Antibody variants against a DUF4404 family protein

Target, a DUF4404 family protein: MALENLQDASETLEQAAADAEDDEIRERITTQAEQLGKLAERERGPDHGRLARHMHALQDLVDDTDGDLAAQIDDALASVRAYRETVSGV

Starting antibody Fv, numbered sequentially along each chain: VH: QVQLQQSGPRLVRPSQTLSLTCAISGDSIGSSFIWWSWIRQSPSRGLEWLGRTLYREERYNYYAVSVKSRITVNPDTSRNQFTLQLNSVTPEDTALYYCARDDDDSGFSNWFAYWGQGTLVTVSS VL: QSALTQPASVSGSPGQSITISCTGTSSDIGADNFVSWYQQHPDKAPKVLLYDVSKRPSGVSSRFSGSKSGNTASLTISGLQAEDQADYHCSSLVGFGTYVFGGGTKLTVL

In silico complex, binder last:
């Protein structure tokens, strides 16, 4: 289902948080993982504005990190983007 | 503190365009992920949400089905305001119009925390 | 016709509790829908009382409480006071980023 993409993003971010060494970065990743996980549990997914907020936060995290951690966050961002494509097609 | 100040005409002729402006102080359009809405109120329909806009690098709009063929809500970051344009008005569009900030502090819910003072617009020939 | 159904009026005496209902379809008030409540005195803009069903913004009295069961949200006002006499509106965020309002409820304090 389309919401599975949001769940996948959340799980990817949980893994990234576990790998993050910087406390501030880890907290920012954890916040996104928790919020996306809650959205994935809903019957109806988030609107474009809510998605834009999460995508912006994830892009900032990609920009503020590097290496394998940035790649993990970018994978989560790609999952959120894949979900957004299903909303845009409606 | 956030304040919304409305302006615009109070009398509009049928078939013309109703245009209203909401000036914002204590906050900046485009600097955050905040929606800005127009809502109207009439004795026959009560409160009726019309539309909202968000601008942060990209622009997003949602409009009520009842008006979406006639409405435009535009942000103006340079003047820190947003506008309502409602085309082809009829007497049915006579209402008290409000602008509002559409808050979201949790990522899960939205509510209208700040309202403008209201503008009564009469559509009459 | 409003998407959300509220009673047209309710009444109560000072000190009593009253409850105002707001009912929609499962699409309008379901597990995922956010309900907010507004109080409106004559000639004034609405003022938010509750958001996310039951959360109170800073400055709103704890006499106002909210709940949701099935497709019905409820606003309860305890310890009714004369200044509670006003119109009360419910709203829900529905569809993709749109809102609907209830028809409004006039509360009379006797």
């Amino acid at each position: 289902m389309a919401l599975e993409n949001l769940q996948d993003a959340s799980e990817t971010l949980e893994q990234a948080a576990a790998d993050a060494e910087d406390d501030e970065i880890r907290e920012r990743i954890t916040t996104q993982a928790e919020q996306l996980g809650k959205l994935a549990e809903r019957e109806r997914g988030p609107d474009h504005g809510r998605l834009a907020r999460h995508m912006h936060a994830l892009q900032d995290l990609v920009d503020d990190t590097d290496g394998d951690l940035a790649a993990q966050i970018d994978d989560a961002l790609a999952s959120v983007r894949a979900y957004r494509e299903t909303v845009s097609g409606v | 503190q956030v304040q919304l100040q409305q302006s615009g005409p109070r009398l509009v002729r049928p078939s013309q365009t109703l245009s209203l402006t909401c000036a914002i102080s204590g906050d900046s359009i485009g600097s955050s992920f905040i929606w800005w809405s127009w809502i109207r109120q009439s004795p026959s329909r009560g409160l009726e949400w019309l539309g909202r806009t968000l601008y942060r690098e990209e622009r997003y709009n949602y409009y009520a089905v009842s008006v979406k063929s006639r409405i435009t809500v535009n942000p103006d970051t340079s003047r820190n305001q947003f506008t309502l344009q409602l085309n082809s008005v009829t007497p049915e569009d006579t209402a008290l119009y409000y602008c509002a900030r559409d808050d979201d502090d949790s990522g899960f819910s939205n509510w209208f925390a700040y309202w403008g003072q209201g503008t009564l617009v009469t559509v009459s020939s | 016709q409003s998407a959300l159904t509220q009673p047209a009026s309710v009444s109560g005496s000072p000190g009593q509790s009253i409850t105002i209902s707001c009912t929609g379809t499962s699409s309008d008030i379901g597990a995922d829908n956010f309900v907010s409540w507004y109080q409106q005195h004559p000639d004034k803009a609405p003022k938010v009382l509750l958001y996310d069903v039951s959360k109170r913004p800073s400055g709103v009295s704890s006499r106002f409480s909210g709940s949701k069961s099935g497709n019905t949200a409820s606003l309860t006002i305890s310890g009714l006071q004369a200044e509670d006499q006003a119109d009360y509106h419910c709203s829900s965020l529905v569809g993709f980023g749109t809102y609907v309002f209830g028809g409004g409820t006039k509360l009379t304090v006797l």

All structures and effects on binding described here are computed predictions, not measurements.

1. What does light V94A do to the starting design? The variant ranks lower, so the start remains the reference, the best design so far. Light Val94 in CDR-L3 makes no lasting contact with the target, yet with alanine the complex cannot be modelled reliably. No lost contact explains this; valine may help shape the loop.

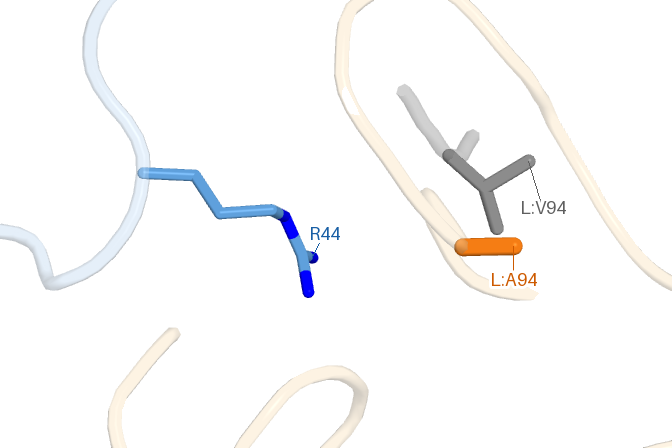
Light V94A near target Arg44, with the old side chain in gray, the new one in orange and the target in blue. The close-ups each come from a single predicted structure, whose polar contacts are dashed; the description keeps to bonds found in a majority of the models.

2. How does heavy S106D/light F96V compare with the start? It scores above it and becomes the reference. In CDR-H3, heavy Ser106 only grazes target Gln35, whereas Asp106 forms a backbone hydrogen bond to target Arg50. Light Phe96 rests against target Val87, while the smaller Val96 lies against target Asp47. Target Arg44 also gains a salt bridge with light Asp32, plus packing and a backbone hydrogen bond from light Leu93. An added acid plausibly suits this arginine-rich surface, but neither mutation can be credited alone.

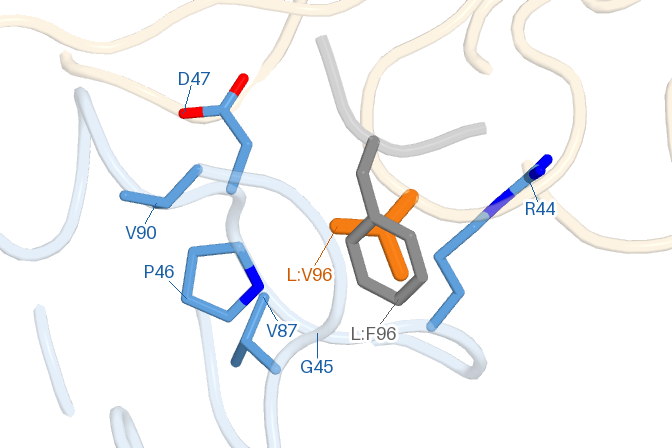
Light F96V with target Arg44, Gly45, Pro46, Asp47, Val87 and Val90.

3. What happens when heavy F33D puts an acid in CDR-H1? The variant ranks far below the reference and is dropped. Heavy Phe33 lies against target Ala52, Arg53 and His56 on a helix, with a backbone hydrogen bond to that arginine. Aspartate gives no dependable binding geometry. Despite the nearby positive charge, a small carboxylate probably cannot replace a broad ring covering the helix.

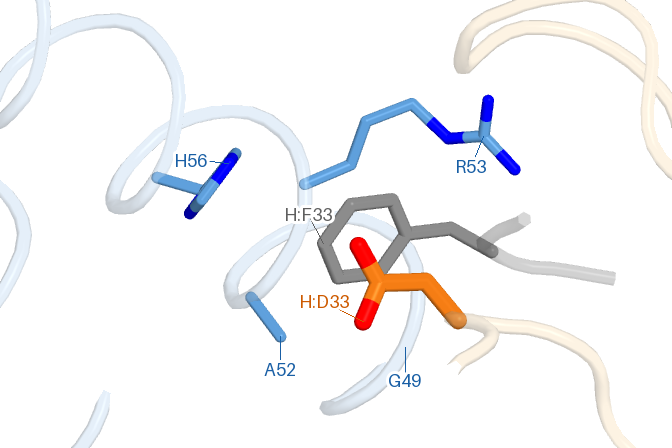
Heavy F33D with target Gly49, Ala52, Arg53 and His56.

4. How does an aromatic ring fare in light V96Y? It is expected to reduce affinity, so valine stays. Light Val96 touches target Asp47, while tyrosine spreads over target Gly45, Pro46, Asp47 and Val87. However, light Leu93 loses its packing against target Arg44. The larger side chain may disturb the fit of its neighbours, so wider contact need not mean a better interface.

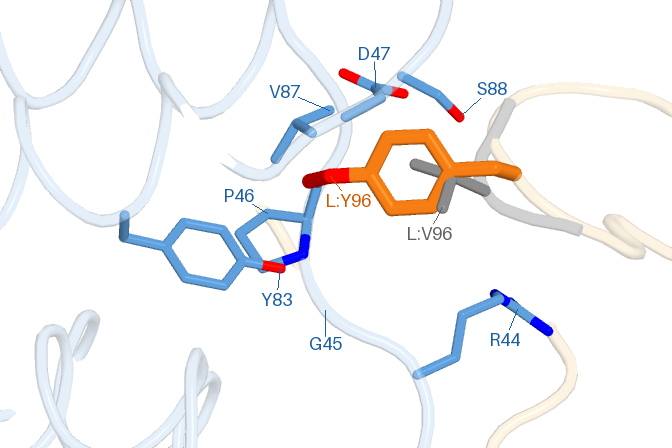
Light V96Y with target Arg44 through Asp47, Tyr83, Val87 and Ser88.

5. What is the effect of heavy W35S in CDR-H1? The variant is expected to be a much weaker binder and is set aside. Heavy Trp35 covers target Asp47 and Gly49, and the serine variant cannot be placed on the target with confidence. Glycine leaves the target backbone exposed to a flat ring, a surface that serine is probably too short to reach.

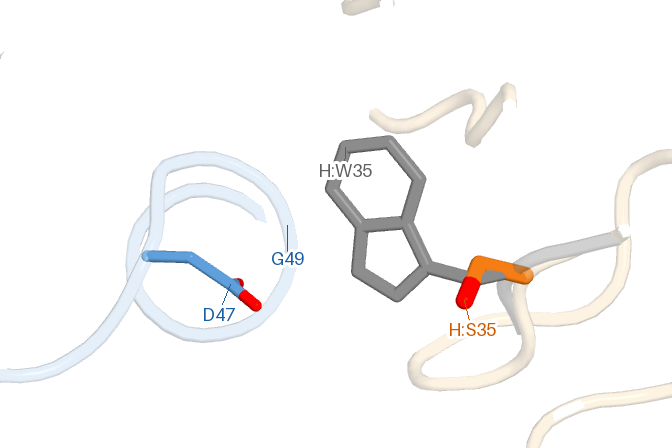
Heavy W35S laid onto the reference's pose, beside target Asp47 and Gly49.

6. Where does heavy F108G/light D32M rank? It ranks far worse, and neither mutation is kept. Heavy Phe108 in CDR-H3 nestles against target Gln35, Lys38 and Leu39. Light Asp32 in CDR-L1 hydrogen-bonds to the backbone of target Glu43 and Arg44 and forms a salt bridge with the latter. The variant's binding mode is uncertain. Glycine removes a packing surface and methionine removes a carboxylate, so either or both could be responsible.

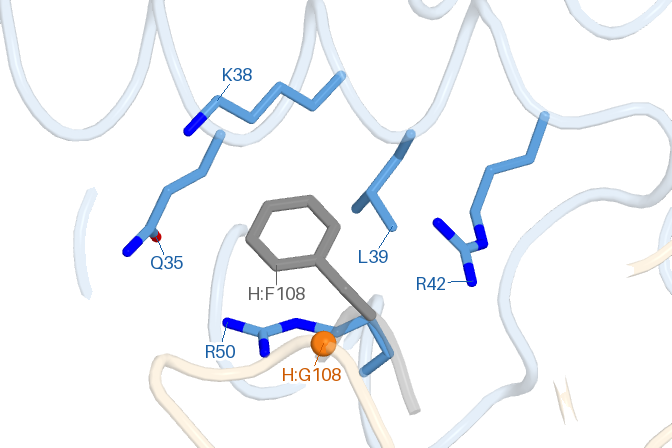
Heavy F108G laid onto the reference's pose, with target Gln35, Lys38, Leu39, Arg42 and Arg50.

7. What follows from heavy N61V/light D32H? The pair scores far below the reference and is discarded. Heavy Asn61 in CDR-H2 only brushes target Val90, while light Asp32 holds the target loop at Glu43 and Arg44. No trustworthy arrangement emerges for the variant. Losing the aspartate's polar contacts is a plausible cause, although the heavy mutation may also contribute.

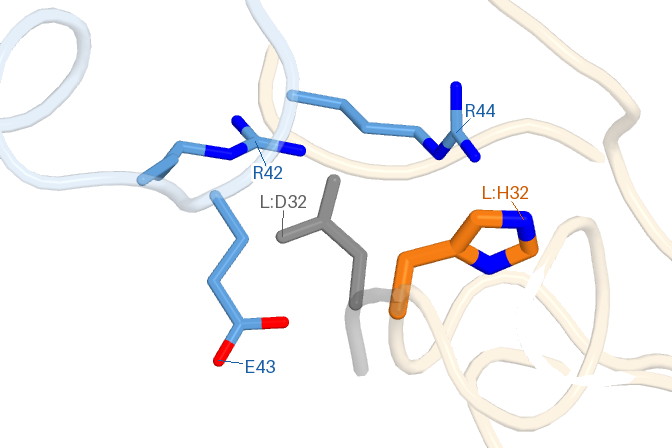
Light D32H with target Arg42, Glu43 and Arg44.

8. How does the design respond to light L93E in CDR-L3? It ranks higher, and this variant becomes the reference. Light Leu93 has packing and a backbone hydrogen bond with target Arg44, which glutamate only skims. That arginine gains a backbone hydrogen bond from light Val94 and packing from light Val96, while losing its salt bridge to light Asp32 and its backbone bond from light Gly95. These exchanges do not clearly explain the gain, though negative charge may suit the nearby target arginines.

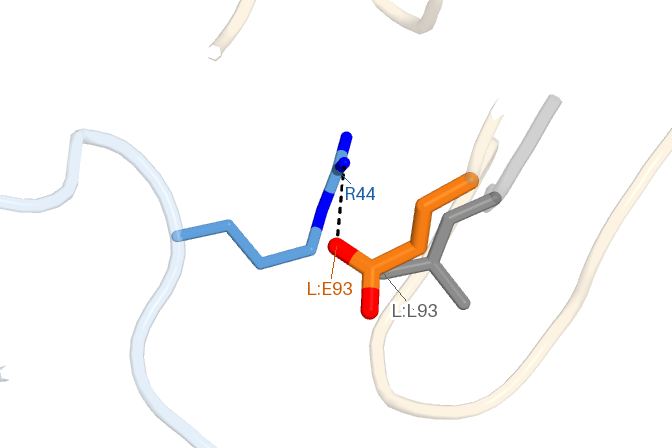
Light L93E beside target Arg44.

9. What does heavy R56A change in CDR-H2? The variant ranks about level with the reference, which is retained. Heavy Arg56 hydrogen-bonds to target His56, whereas alanine makes no persistent contact. Elsewhere, heavy Phe108 picks up packing against target Gln35. The hydrogen bond therefore seems dispensable, or its loss is offset.

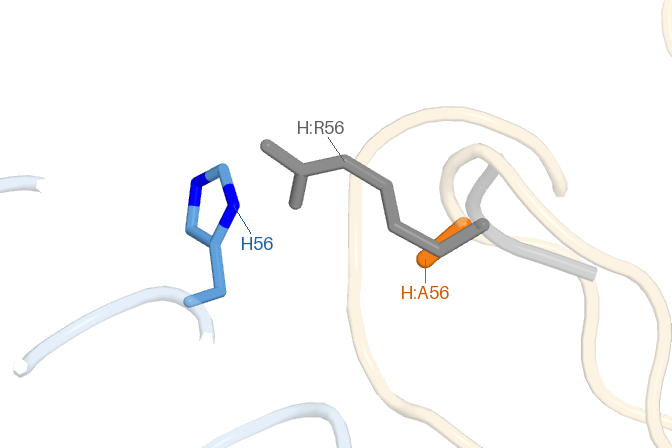
Heavy R56A beside target His56.

10. What comes of heavy N110Y in CDR-H3? The mutation is expected to enhance affinity and is carried into the new reference. Heavy Asn110 scarcely reaches target Asp47 and Arg50 in the preceding design. Tyrosine packs against both and hydrogen-bonds to the aspartate. Its longer side chain appears to fill a gap, offering a ring for packing and a hydroxyl suited to a carboxylate.

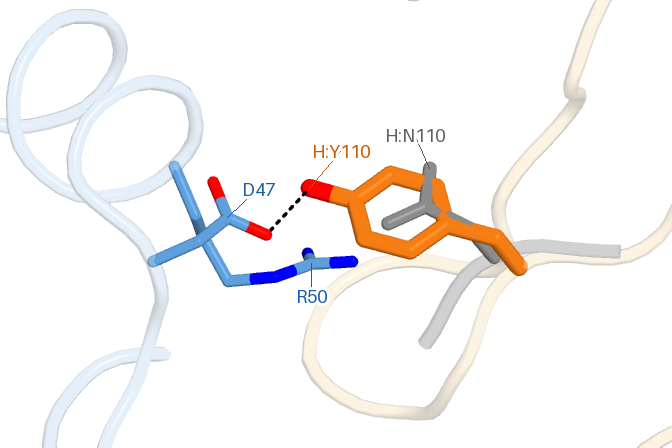
Heavy N110Y with target Asp47 and Arg50.

11. How does tyrosine fare in CDR-L1, as light D32Y? The variant ranks much lower, so aspartate stays. Light Asp32 sits against target Arg42 and Glu43 and hydrogen-bonds to the backbone of target Glu43 and Arg44. Tyrosine packs against those last two residues but makes neither bond. The backbone bonds apparently outweigh any repulsion between light Asp32 and target Glu43.

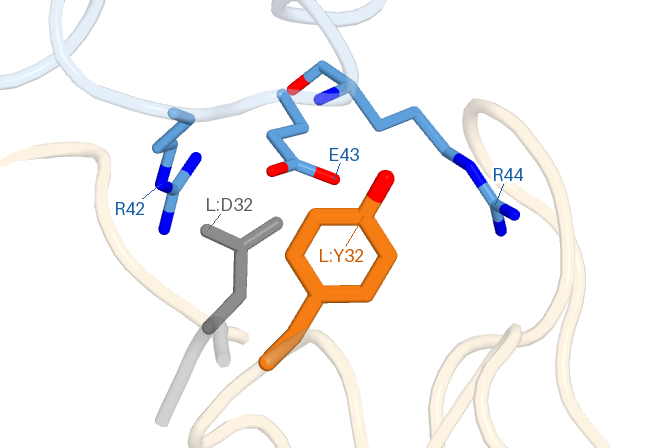
Light D32Y with target Arg42, Glu43 and Arg44.

12. What does heavy R52G/S109D do? It is expected to reduce affinity sharply and is not adopted. Heavy Arg52 in CDR-H2 has only marginal contact with target Asp47, as does heavy Ser109 in CDR-H3 with target Arg50. The mutated antibody has no reliable placement. Such faint contacts do not explain so large a drop; altered loop shape or charge balance might, through either mutation.

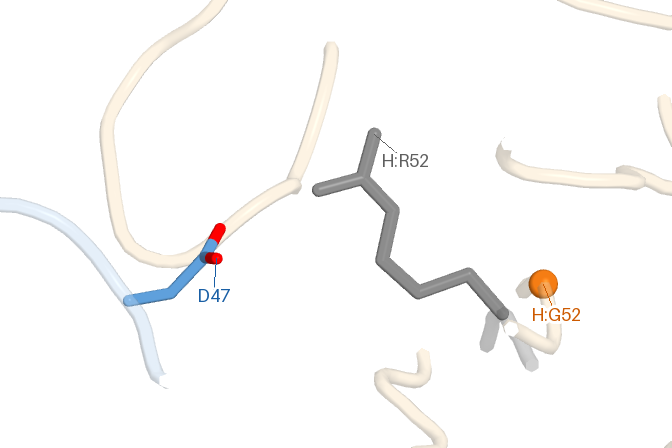
Heavy R52G beside target Asp47.

13. Where does heavy R56T place the design? It scores below the reference, and arginine is kept. Threonine gives up the hydrogen bond to target His56 and finds no stable contact instead. Alanine loses the same bond without an evident penalty, so that loss alone is no explanation. Threonine's branched side chain may fit the loop less well, although the two mutations are made on different references.

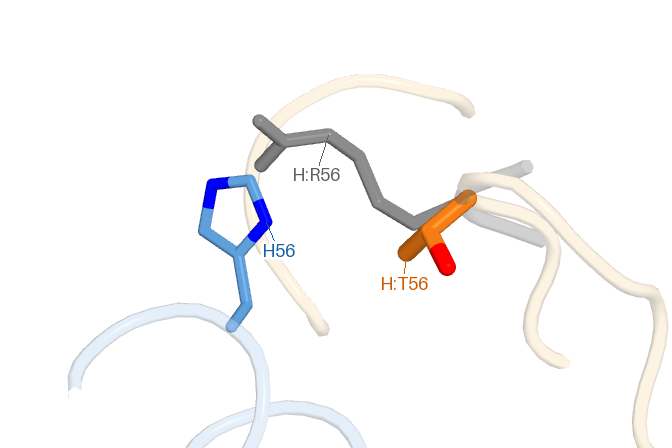
Heavy R56T beside target His56.

14. What happens with heavy Y60R in CDR-H2? The variant ranks far worse and is rejected. Heavy Tyr60 packs against target His48, Ala52, Arg84 and Val90 and hydrogen-bonds to that arginine. Heavy Arg60 holds no consistent contact, and new packing of light Phe34 against target Arg44 does not compensate. The likely costs are the missing ring and a positive charge near target Arg84.

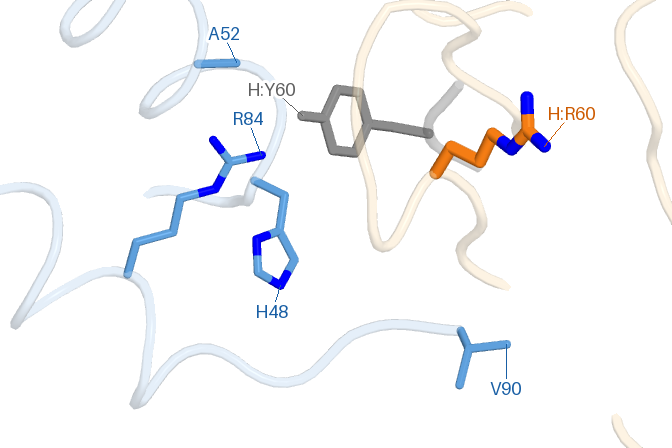
Heavy Y60R with target His48, Ala52, Arg84 and Val90.

15. How does lysine do at the same position, in heavy Y60K? This variant is also expected to be a much weaker binder, so tyrosine remains. Heavy Lys60 retains packing only against target His48. Heavy Arg56 loses its hydrogen bond to target His56, and heavy Glu58 its salt bridge with target Arg84. Both substitutions suggest that a flexible, positive side chain is a poor replacement for the ring here.

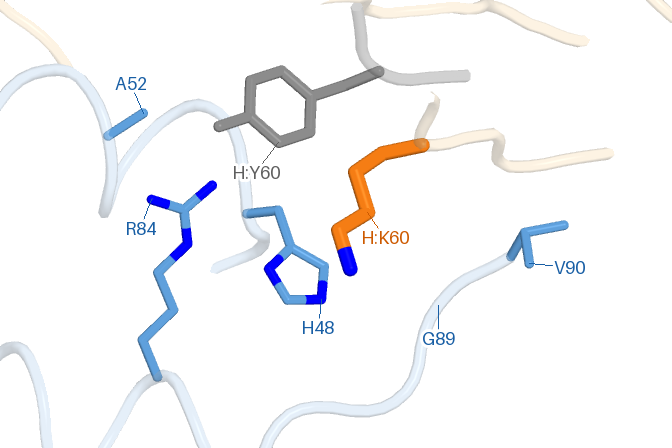
Heavy Y60K with target His48, Ala52, Arg84, Gly89 and Val90.

16. What is the result of heavy W35Q? It scores far below the reference, which stands. Glutamine keeps none of the tryptophan's packing against target Asp47 and Gly49. Heavy Tyr60 trades target Val90 for Gly49, target Arg50 changes salt-bridge partner from heavy Asp104 to light Glu93, and heavy Phe108 loses its backbone bond to target Arg42. Together with the serine variant, this points to a need for the broad indole surface.

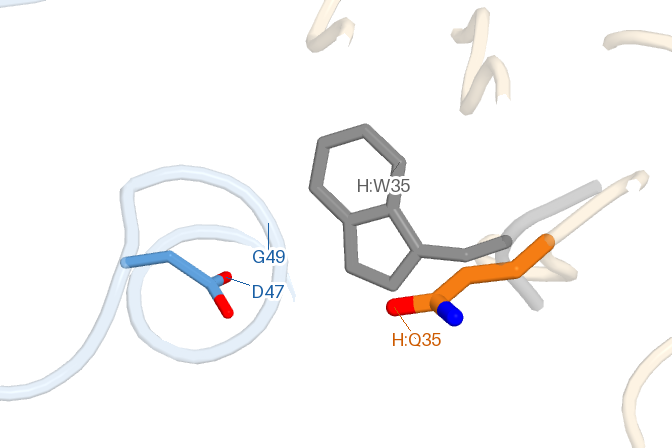
Heavy W35Q with target Asp47 and Gly49.

17. How does heavy D104N/light A31K compare? It ranks lower and is not carried forward. Heavy Asp104 in CDR-H3 forms salt bridges with target Arg50 and Arg53, while asparagine offers only a hydrogen bond to the latter. Light residue 31 in CDR-L1 just grazes target Glu43 either way. New salt bridges link heavy Asp106 to target Arg53 and light Glu93 to target Arg50, which also gains a backbone bond from heavy Phe108, but heavy Trp35 leaves target Asp47. Neutralizing the aspartate is the likelier cause, though it is not tested alone.

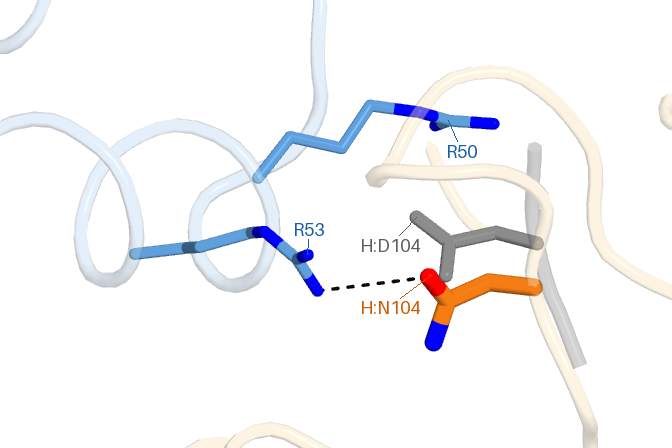
Heavy D104N with target Arg50 and Arg53.

18. What does heavy R52Y/light G95F bring? The variant ranks much worse, leaving the reference unchanged. Heavy Arg52 lightly touches target Asp47, and light Gly95 in CDR-L3 lightly touches target Arg44. With both rings present, the modelled complex is too uncertain to interpret. Crowding or loss of glycine's backbone freedom could be responsible, but the contacts do not settle this.

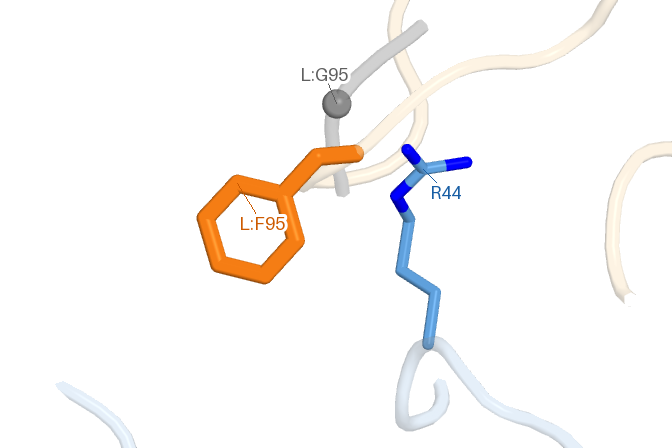
Light G95F laid onto the reference's pose, beside target Arg44.

The best design overall is variant 10, which carries heavy S106D/N110Y and light L93E/F96V. It ranks far higher than the start, and its interface is predicted with confidence.

Its sequence: VH: QVQLQQSGPRLVRPSQTLSLTCAISGDSIGSSFIWWSWIRQSPSRGLEWLGRTLYREERYNYYAVSVKSRITVNPDTSRNQFTLQLNSVTPEDTALYYCARDDDDDGFSYWFAYWGQGTLVTVSS VL: QSALTQPASVSGSPGQSITISCTGTSSDIGADNFVSWYQQHPDKAPKVLLYDVSKRPSGVSSRFSGSKSGNTASLTISGLQAEDQADYHCSSEVGVGTYVFGGGTKLTVL

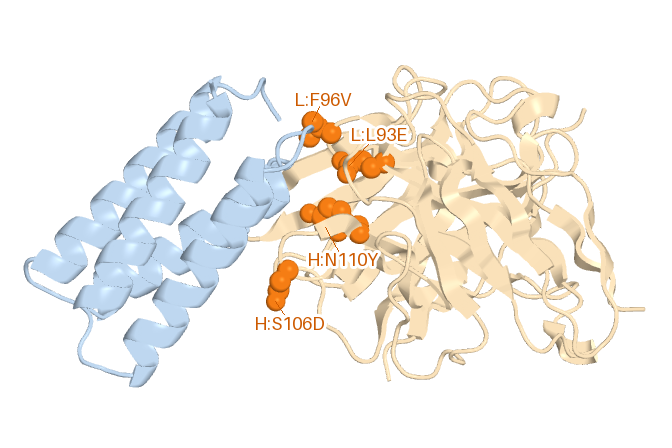
The whole final complex, with the target in pale blue, the binder in pale orange and side chains that differ from the start as orange spheres.

The predictions favor aromatic side chains around the target stretch from Asp47 to His56. Heavy Phe33 covers target Ala52, Arg53 and His56, and heavy Trp35 covers target Asp47 and Gly49. Tyrosines combine packing with a hydrogen bond, heavy Tyr60 to target Arg84 and heavy Tyr110 to target Asp47. Heavy Phe108 adds packing against target Lys38, although its importance is tested only in a pair.

They also favor well-placed acids. Light Asp32 bonds to the target loop backbone, light Glu93 pairs with target Arg42 in the final model, and heavy Asp104 bridges target Arg50 and Arg53. Support for heavy Asp104 and Asp106 comes from paired mutations and is less certain. In CDR-L3, valine is preferred over alanine at light 94 and over tyrosine at light 96.

The predictions argue against replacing the heavy-chain rings at 33, 35 and 60 with polar or charged side chains, and against trading the bonds of light Asp32 for bulk. They also suggest caution at heavy 52 and light 95, where direct contact is slight but paired mutations rank far lower.